# Tuning a nanobody against the flagellar protein FliS

The target is FliS from Leptolinea, a member of a family of bacterial chaperones that bind flagellin before its export. The binder is a nanobody of 124 residues.

Target sequence: MYNQGQVYRKQEVQTATPLHLVIMAYDLAIRSCDQKDMVTALKAVSALRDALDYNYAEIAMNLLALYNWCLDCIRKQEYKQARQTLAELREAWVTIENQMNAPKAHPASTGVSMAVRTA

Starting nanobody: QVQLVESGGSLVQPGGSLRLSCAASGRTEDIINMGWFRQAPGKEREFVAAIGVSDGSANYADSAKGRFTLSRDNTKNTVYLQMNSLKPDDTAVYYCAAVEVRGPRGTFDVKFYWGQGTQVTVSS

The two are predicted to dock like this:
Amino acid sequence: MYNQGQVYRKQEVQTATPLHLVIMAYDLAIRSCDQKDMVTALKAVSALRDALDYNYAEIAMNLLALYNWCLDCIRKQEYKQARQTLAELREAWVTIENQMNAPKAHPASTGVSMAVRTA
Amino acid sequence: QVQLVESGGSLVQPGGSLRLSCAASGRTEDIINMGWFRQAPGKEREFVAAIGVSDGSANYADSAKGRFTLSRDNTKNTVYLQMNSLKPDDTAVYYCAAVEVRGPRGTFDVKFYWGQGTQVTVSS
């Protein structure tokens, strides 16, 4: 008989939105900074950078600058600074994800979510 | 303050090549990225390519991938955009941009500096 946790994890992964996948990448990056795991932290932040959708040019360039700054910090083993920036950005994405999942009353916050490639 | 000066824009036939350059001067020590945007008449400014000052990594818009190459001369704070296989759709004013991350610790501000633009025209 299947474990209930395994069923929920499979359904969660198969139905995860592109935005949720972005939030999961932030979580990996933050956790890797906390563990001082440079290789994983660099891979996670680089994946966030590579996923940027430059059709939203101004927002994507802002995020690109912040991700490159985080990568520089991680290479210098300045994990606390990178971690703080990643955590602030993560909370902005979580706020947008919650707004997308709630009954829509105010569609004001779509600009940030459009900076990430969905394809 | 950062000043950006572009050069290299010209008229070229389809399939041709151009090399744009952008020299940064002033207080450049906090510049994180340099790159290129373009704006065709009646359209919004769009991203073309950017390069990280520290690691030299380049990122390209889909329209530029495989045709354009961005490089940087670290000693002169100069970036170059090599544009090959040019198409009429590449016709635009090309703007150099430099991006700075500023602000008190725990709060960051991203500031753009723009050049005056250089015209690229691809016409048969």

Residues are numbered sequentially along each chain, without an antibody numbering scheme. All structures here, and all verdicts on whether binding rises, falls or holds, come from computation rather than measurement.

The site is a mostly helical face of FliS. Its middle is largely nonpolar, formed by target residues M61, L64, A65, L66 and W69, with polar N62 and N68 among them and charged R49, D72 and R75 nearby. The nanobody meets it with all three CDR loops and with framework residues F37 and F47. Each variant is compared with the incumbent, the best design so far, which at first is the starting nanobody.

## 1. N33F in CDR1

Predicted engagement of the target by the N33F variant wanes sharply. In the incumbent, N33 rests against target L64 and A65 and forms a hydrogen bond with target N68. With phenylalanine there, the model cannot place the binder reliably, so there are no new contacts to interpret. A plausible inference is that the ring is too bulky for a spot so close to the helix, and its side chain cannot hydrogen bond to N68 either.

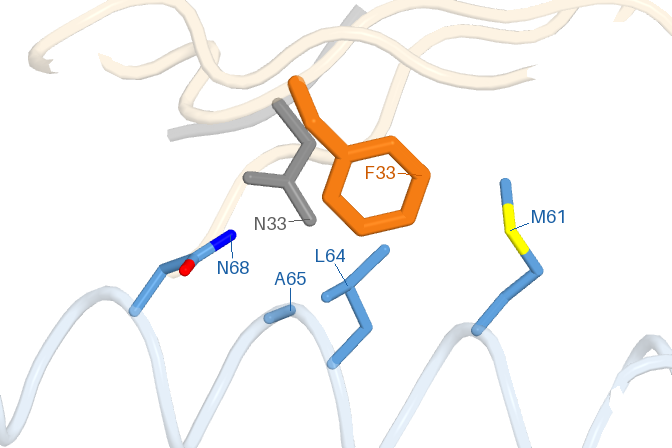
N33F beside target M61, L64, A65 and N68, with the old side chain in gray, the new one in orange and target residues in blue. The close-ups each come from a single predicted structure, whose polar contacts are dashed; only those that persist from model to model count as bonds in the text.

## 2. P104V in CDR3

With P104V in place, the binder is predicted to outbind the incumbent by a wide margin. Neither proline nor valine keeps a stable contact with FliS here, so the effect appears indirect. Binder T107 gains a hydrogen bond to target E88 and binder W114 settles against target E58, while the binder gives up packing between its F47 and target M61 and between its D55 and target R75.

Proline restricts the backbone, and replacing it may let CDR3 take a shape better suited to the target. P104V is carried forward in the new incumbent.

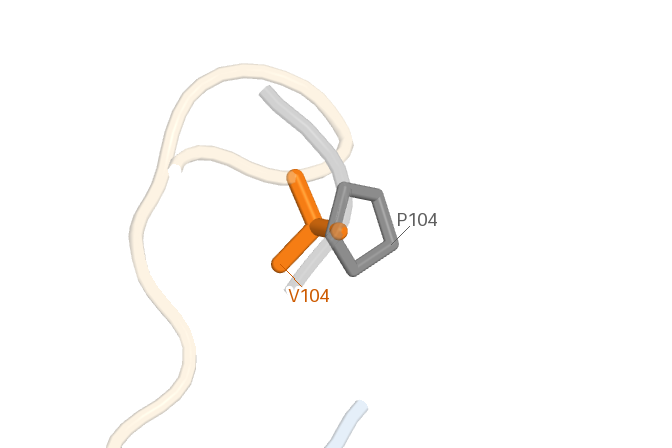
P104V, with no target residue near enough to be drawn.

## 3. I32V in CDR1

Once I32V is in the sequence, affinity is expected to be lower. Valine, one carbon smaller, reaches the same target residues as isoleucine: A65, N68 and W69. Elsewhere, binder F37 and F112 lose touch with target E58, while the F47 and D55 packing lost in the previous variant returns. With the local partners unchanged, the contacts offer no clear explanation, and I32 stays.

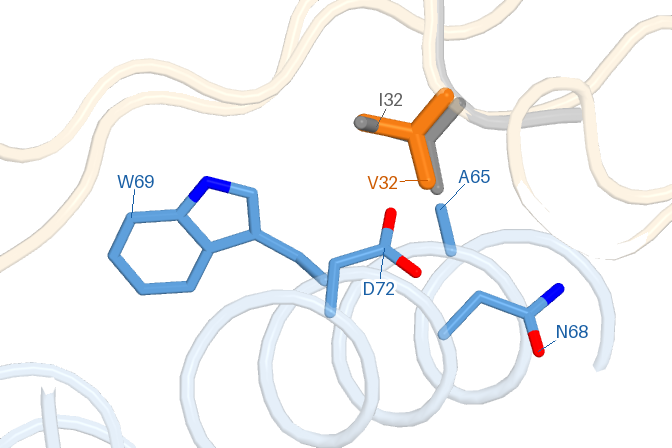
I32V with target A65, N68, W69 and D72.

## 4. G103Y in CDR3

When introduced into this binder, G103Y impairs predicted binding. Glycine only grazes target W69 and Q81, whereas tyrosine reaches out to form a hydrogen bond with target Q84. Binder V110 also picks up target N62, but the bond from binder T107 to target E88 disappears. Glycine permits backbone angles that other residues find costly, so the loop may pay more to accommodate tyrosine than the new bond returns.

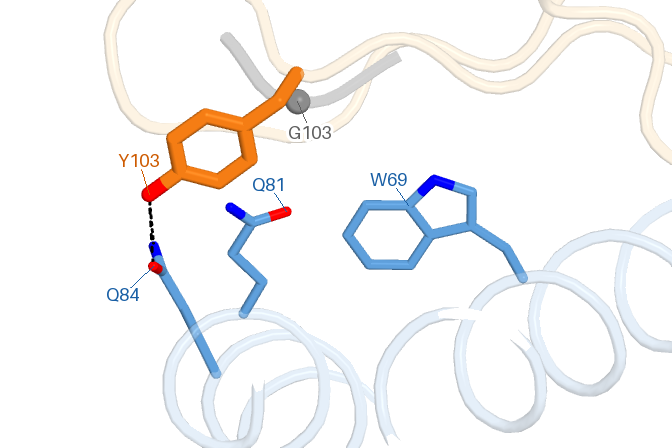
G103Y with target W69, Q81 and Q84.

## 5. I32G in CDR1

Computed engagement of the target by the I32G variant persists about unchanged. Removing the side chain ends this position's contacts with target A65, N68 and W69, and binder F37, N59 and V101 each shed some packing too. In exchange, binder V99 and V110 meet target N62, and binder W114 meets target A57.

These shifts may offset the loss, suggesting that a residue can touch the middle of the site without being indispensable. With no predicted gain, the incumbent keeps I32.

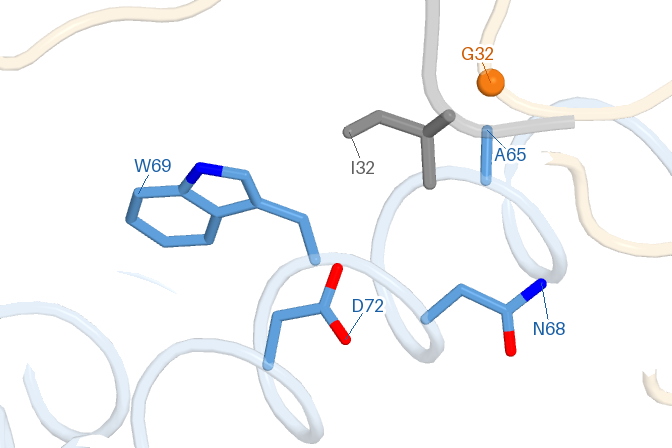
I32G with target A65, N68, W69 and D72.

## 6. G103E in CDR3

With G103E in place, the binder appears in the model to underperform the incumbent. Glutamate lies against target W69, which glycine only brushed, but binder F108 loses its own contact with that tryptophan. Trading an aromatic partner for a charged one is probably a poor bargain for W69. As with tyrosine, giving up glycine's flexibility may also unsettle the loop.

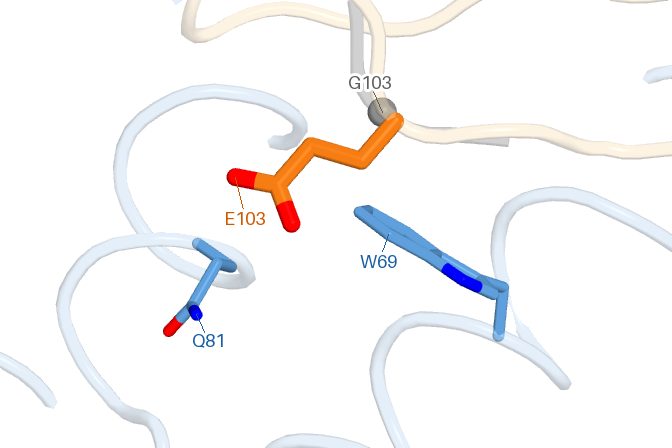
G103E with target W69 and Q81.

## 7. R102D in CDR3

Once R102D is in the sequence, predicted affinity is much lower. Arginine has only a marginal contact with target W69, and aspartate has no lasting contact at all. The larger changes lie farther along CDR3: T107 loses its bond to target E88, F108 leaves target W69, and F112 leaves target E58. Binder F47 regains target M61.

Reversing the charge may alter the loop's shape, or be unfavorable near a surface bearing acidic D72 and E88. This variant cannot separate those possibilities.

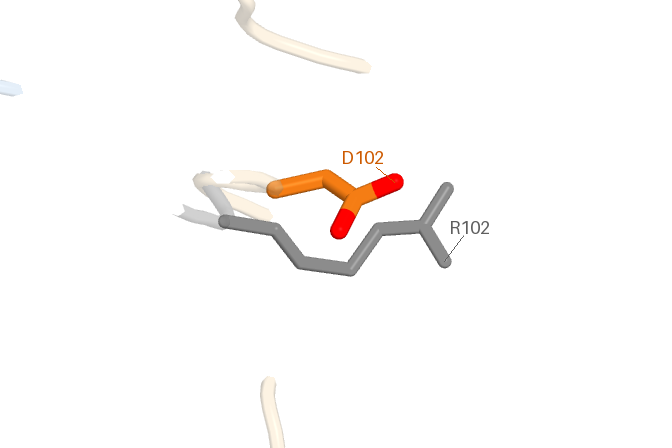
R102D, with no target residue within drawing range.

## 8. V99M in CDR3

When introduced into this binder, V99M is predicted to impair binding. Valine sits against both target M61 and A65, while the longer methionine keeps only M61. Binder V110 takes up A65 and F47 reaches M61, but binder F37 and F112 lose target E58, and F108 loses target E88. A compact, branched side chain seems to fit this part of the helix better than a long, flexible one.

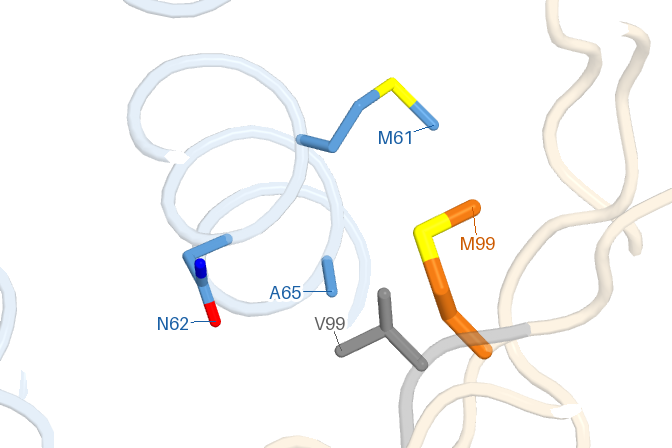
V99M with target M61, N62 and A65.

## 9. V101M in CDR3

Modelled engagement of the target by the V101M variant wanes steeply. Methionine touches the same nonpolar patch as valine, target A65, L66 and W69, but the surroundings shift. Binder I32 loses target N68, S54 loses its hydrogen bond to target D72, and F37 loses target E58, while V110 and W114 add contacts.

The extra length may wedge CDR1 and CDR2 slightly away from the helix. Matching the nonpolar character of a patch does not seem to be enough when the shape differs.

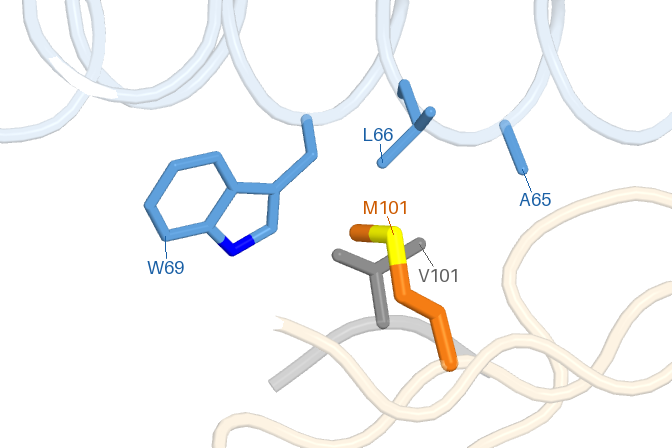
V101M with target A65, L66 and W69.

## 10. F108V in CDR3

With F108V in place, the binder is expected to underperform the incumbent. The phenylalanine ring spans target L66, W69, T85 and E88, whereas valine reaches only W69. Binder W114 also loses target E58. Unlike positions 99 and 101, this spot seems to reward a broad side chain that can cover a wide stretch of the surface.

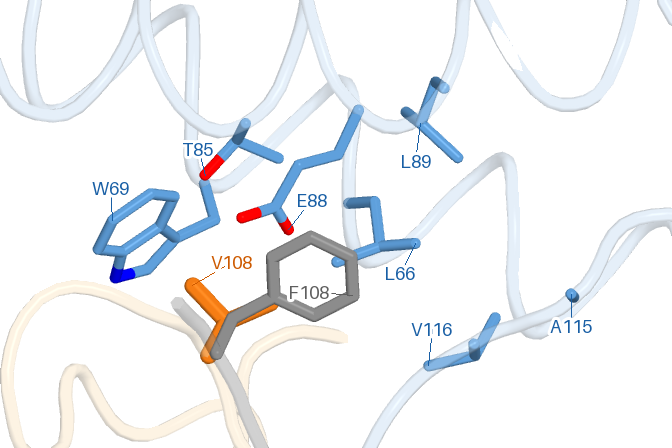
F108V with nearby target residues including L66, W69, T85, E88 and L89.

## 11. G103K in CDR3

Once G103K is in the sequence, computed affinity is far lower. Like tyrosine, lysine replaces glycine's faint contacts with a hydrogen bond to target Q84, and again binder V110 gains target N62 while T107 loses its bond to target E88. Binder F37 also leaves target E58, and F112 leaves N62. Aromatic, acidic and basic replacements have now all fared worse in prediction, which points to added bulk or lost flexibility more than to any one charge.

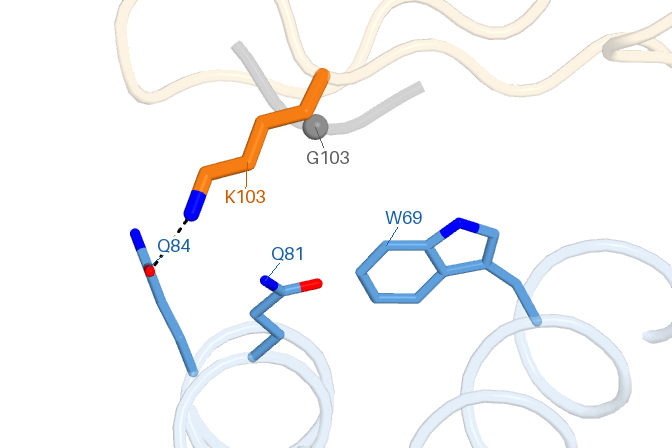
G103K with target W69, Q81 and Q84.

## 12. F108P in CDR3

When introduced into this binder, F108P impairs modelled binding. Proline retains target L66, W69 and T85 but no longer reaches E88. Farther off, binder N33 loses target A65 and F37 loses target A57 and E58, although F47 recovers target M61. Proline preserves more partners than valine did, yet neither offers the surface of an aromatic ring, which probably explains why both fall short.

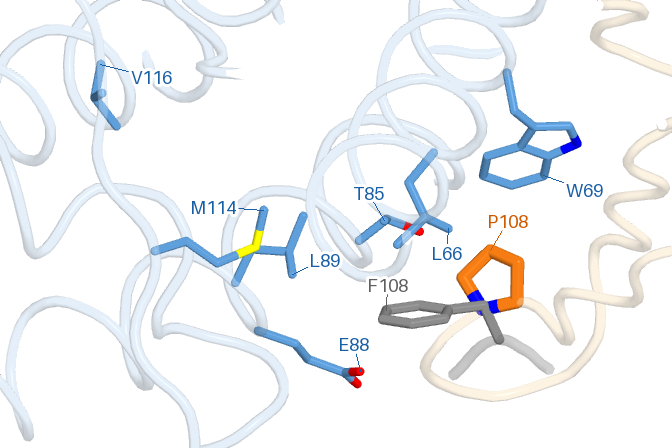
F108P with nearby target residues including L66, W69, T85, E88 and L89.

## 13. I32L in CDR1

Predicted engagement of the target by the I32L variant wanes. Leucine keeps target A65 and W69 but misses N68. The same contacts appear elsewhere as with glycine, while binder F37 loses target E58, V101 loses target W69, and T107 loses its bond to target E88.

Both close relatives of isoleucine fare worse, yet glycine holds level. No simple size rule fits, though an imperfectly fitting side chain may cost more here than none at all.

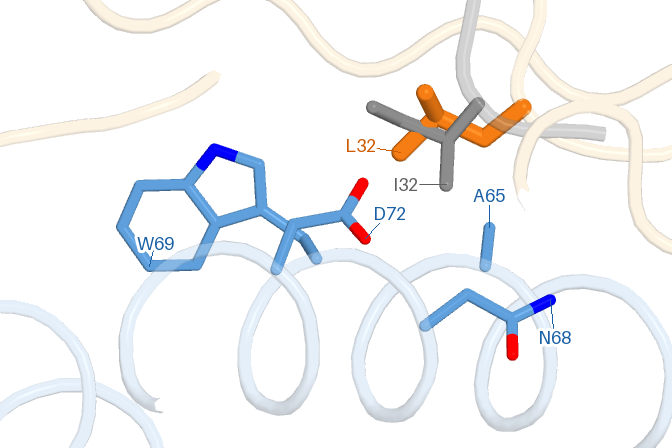
I32L with target A65, N68, W69 and D72.

## 14. N33T in CDR1

With N33T in place, the binder is predicted to outbind the incumbent. In the incumbent's model, N33 lies against target M61, L64 and A65 but no longer makes the hydrogen bond to target N68 seen at the start. Threonine keeps that packing and restores the bond, and binder D55 again nestles against target R75.

Threonine pairs a methyl group with a hydroxyl, which suits a spot where nonpolar surface borders an amide. Together with N33F, this suggests that the position wants something small that can hydrogen bond. N33T joins P104V in the new incumbent.

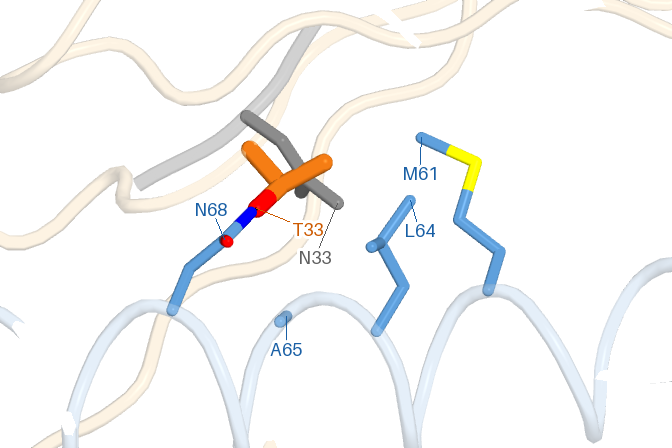
N33T with target M61, L64, A65 and N68.

## 15. G103Y in CDR3, alongside T33

Once G103Y is added to this incumbent, affinity is expected to be lower. This time tyrosine lies across target W69, Q81 and Q84, much more closely engaged than glycine, while binder F108 loses W69 as it did with glutamate. Every replacement tried at position 103 makes a contact of its own and costs either T107 or F108 one, consistent with a loop that sits best with glycine.

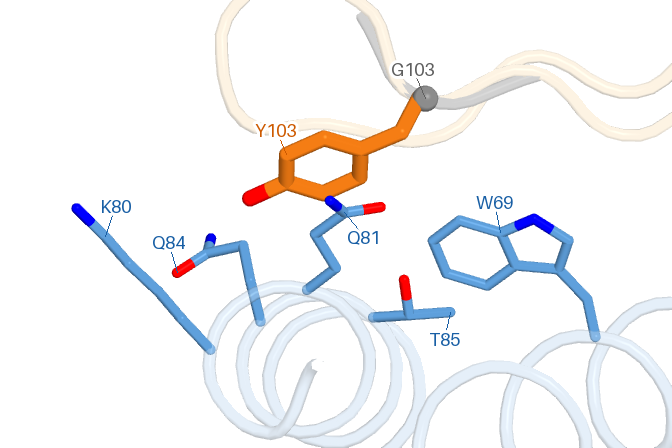
G103Y with target W69, K80, Q81, Q84 and T85.

## The resulting design

The best design carries P104V and N33T. It is predicted to bind far better than the starting nanobody, and its interface is modelled with confidence.

Final sequence: QVQLVESGGSLVQPGGSLRLSCAASGRTEDIITMGWFRQAPGKEREFVAAIGVSDGSANYADSAKGRFTLSRDNTKNTVYLQMNSLKPDDTAVYYCAAVEVRGVRGTFDVKFYWGQGTQVTVSS

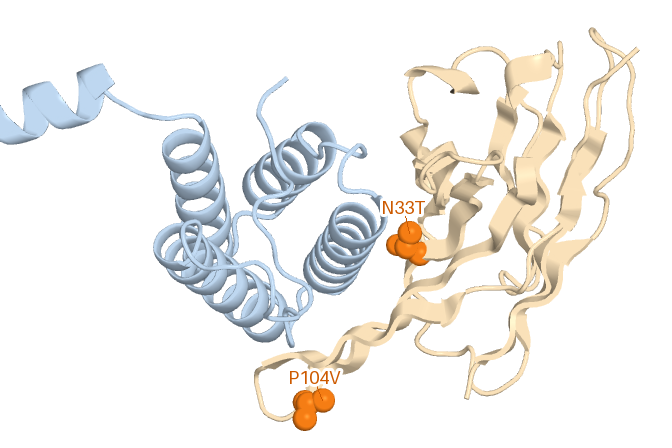
The final complex, with FliS in pale blue, the nanobody in pale orange and the side chains changed by N33T and P104V as orange spheres.

## What FliS wants from a binder

The predictions favor a close, nonpolar fit over target M61, A65, L66 and W69. Compact valines suit binder positions 99 and 101, and a broad aromatic ring at 108 extends the cover to target T85 and E88. At position 33, small, polar threonine both fits against the helix and bonds to target N68. Position 32 does best with isoleucine, or about equally with glycine.

Around this core, binder D55 forms salt bridges with target R49 and R75, S57 bonds to R49, and T107 bonds to E88. Binder F37, F47, F112 and W114 cover the region of target Y54, A57 and E58. None of these binder positions was edited, so their individual worth is untested.

CDR3 residues with little or no target contact also matter: the predictions favor arginine over aspartate at 102, glycine at 103, and valine over proline at 104. They argue against phenylalanine at 33, valine or leucine at 32, methionine at 99 or 101, a smaller residue at 108, and long or bulky side chains at 103, even when these add contacts of their own.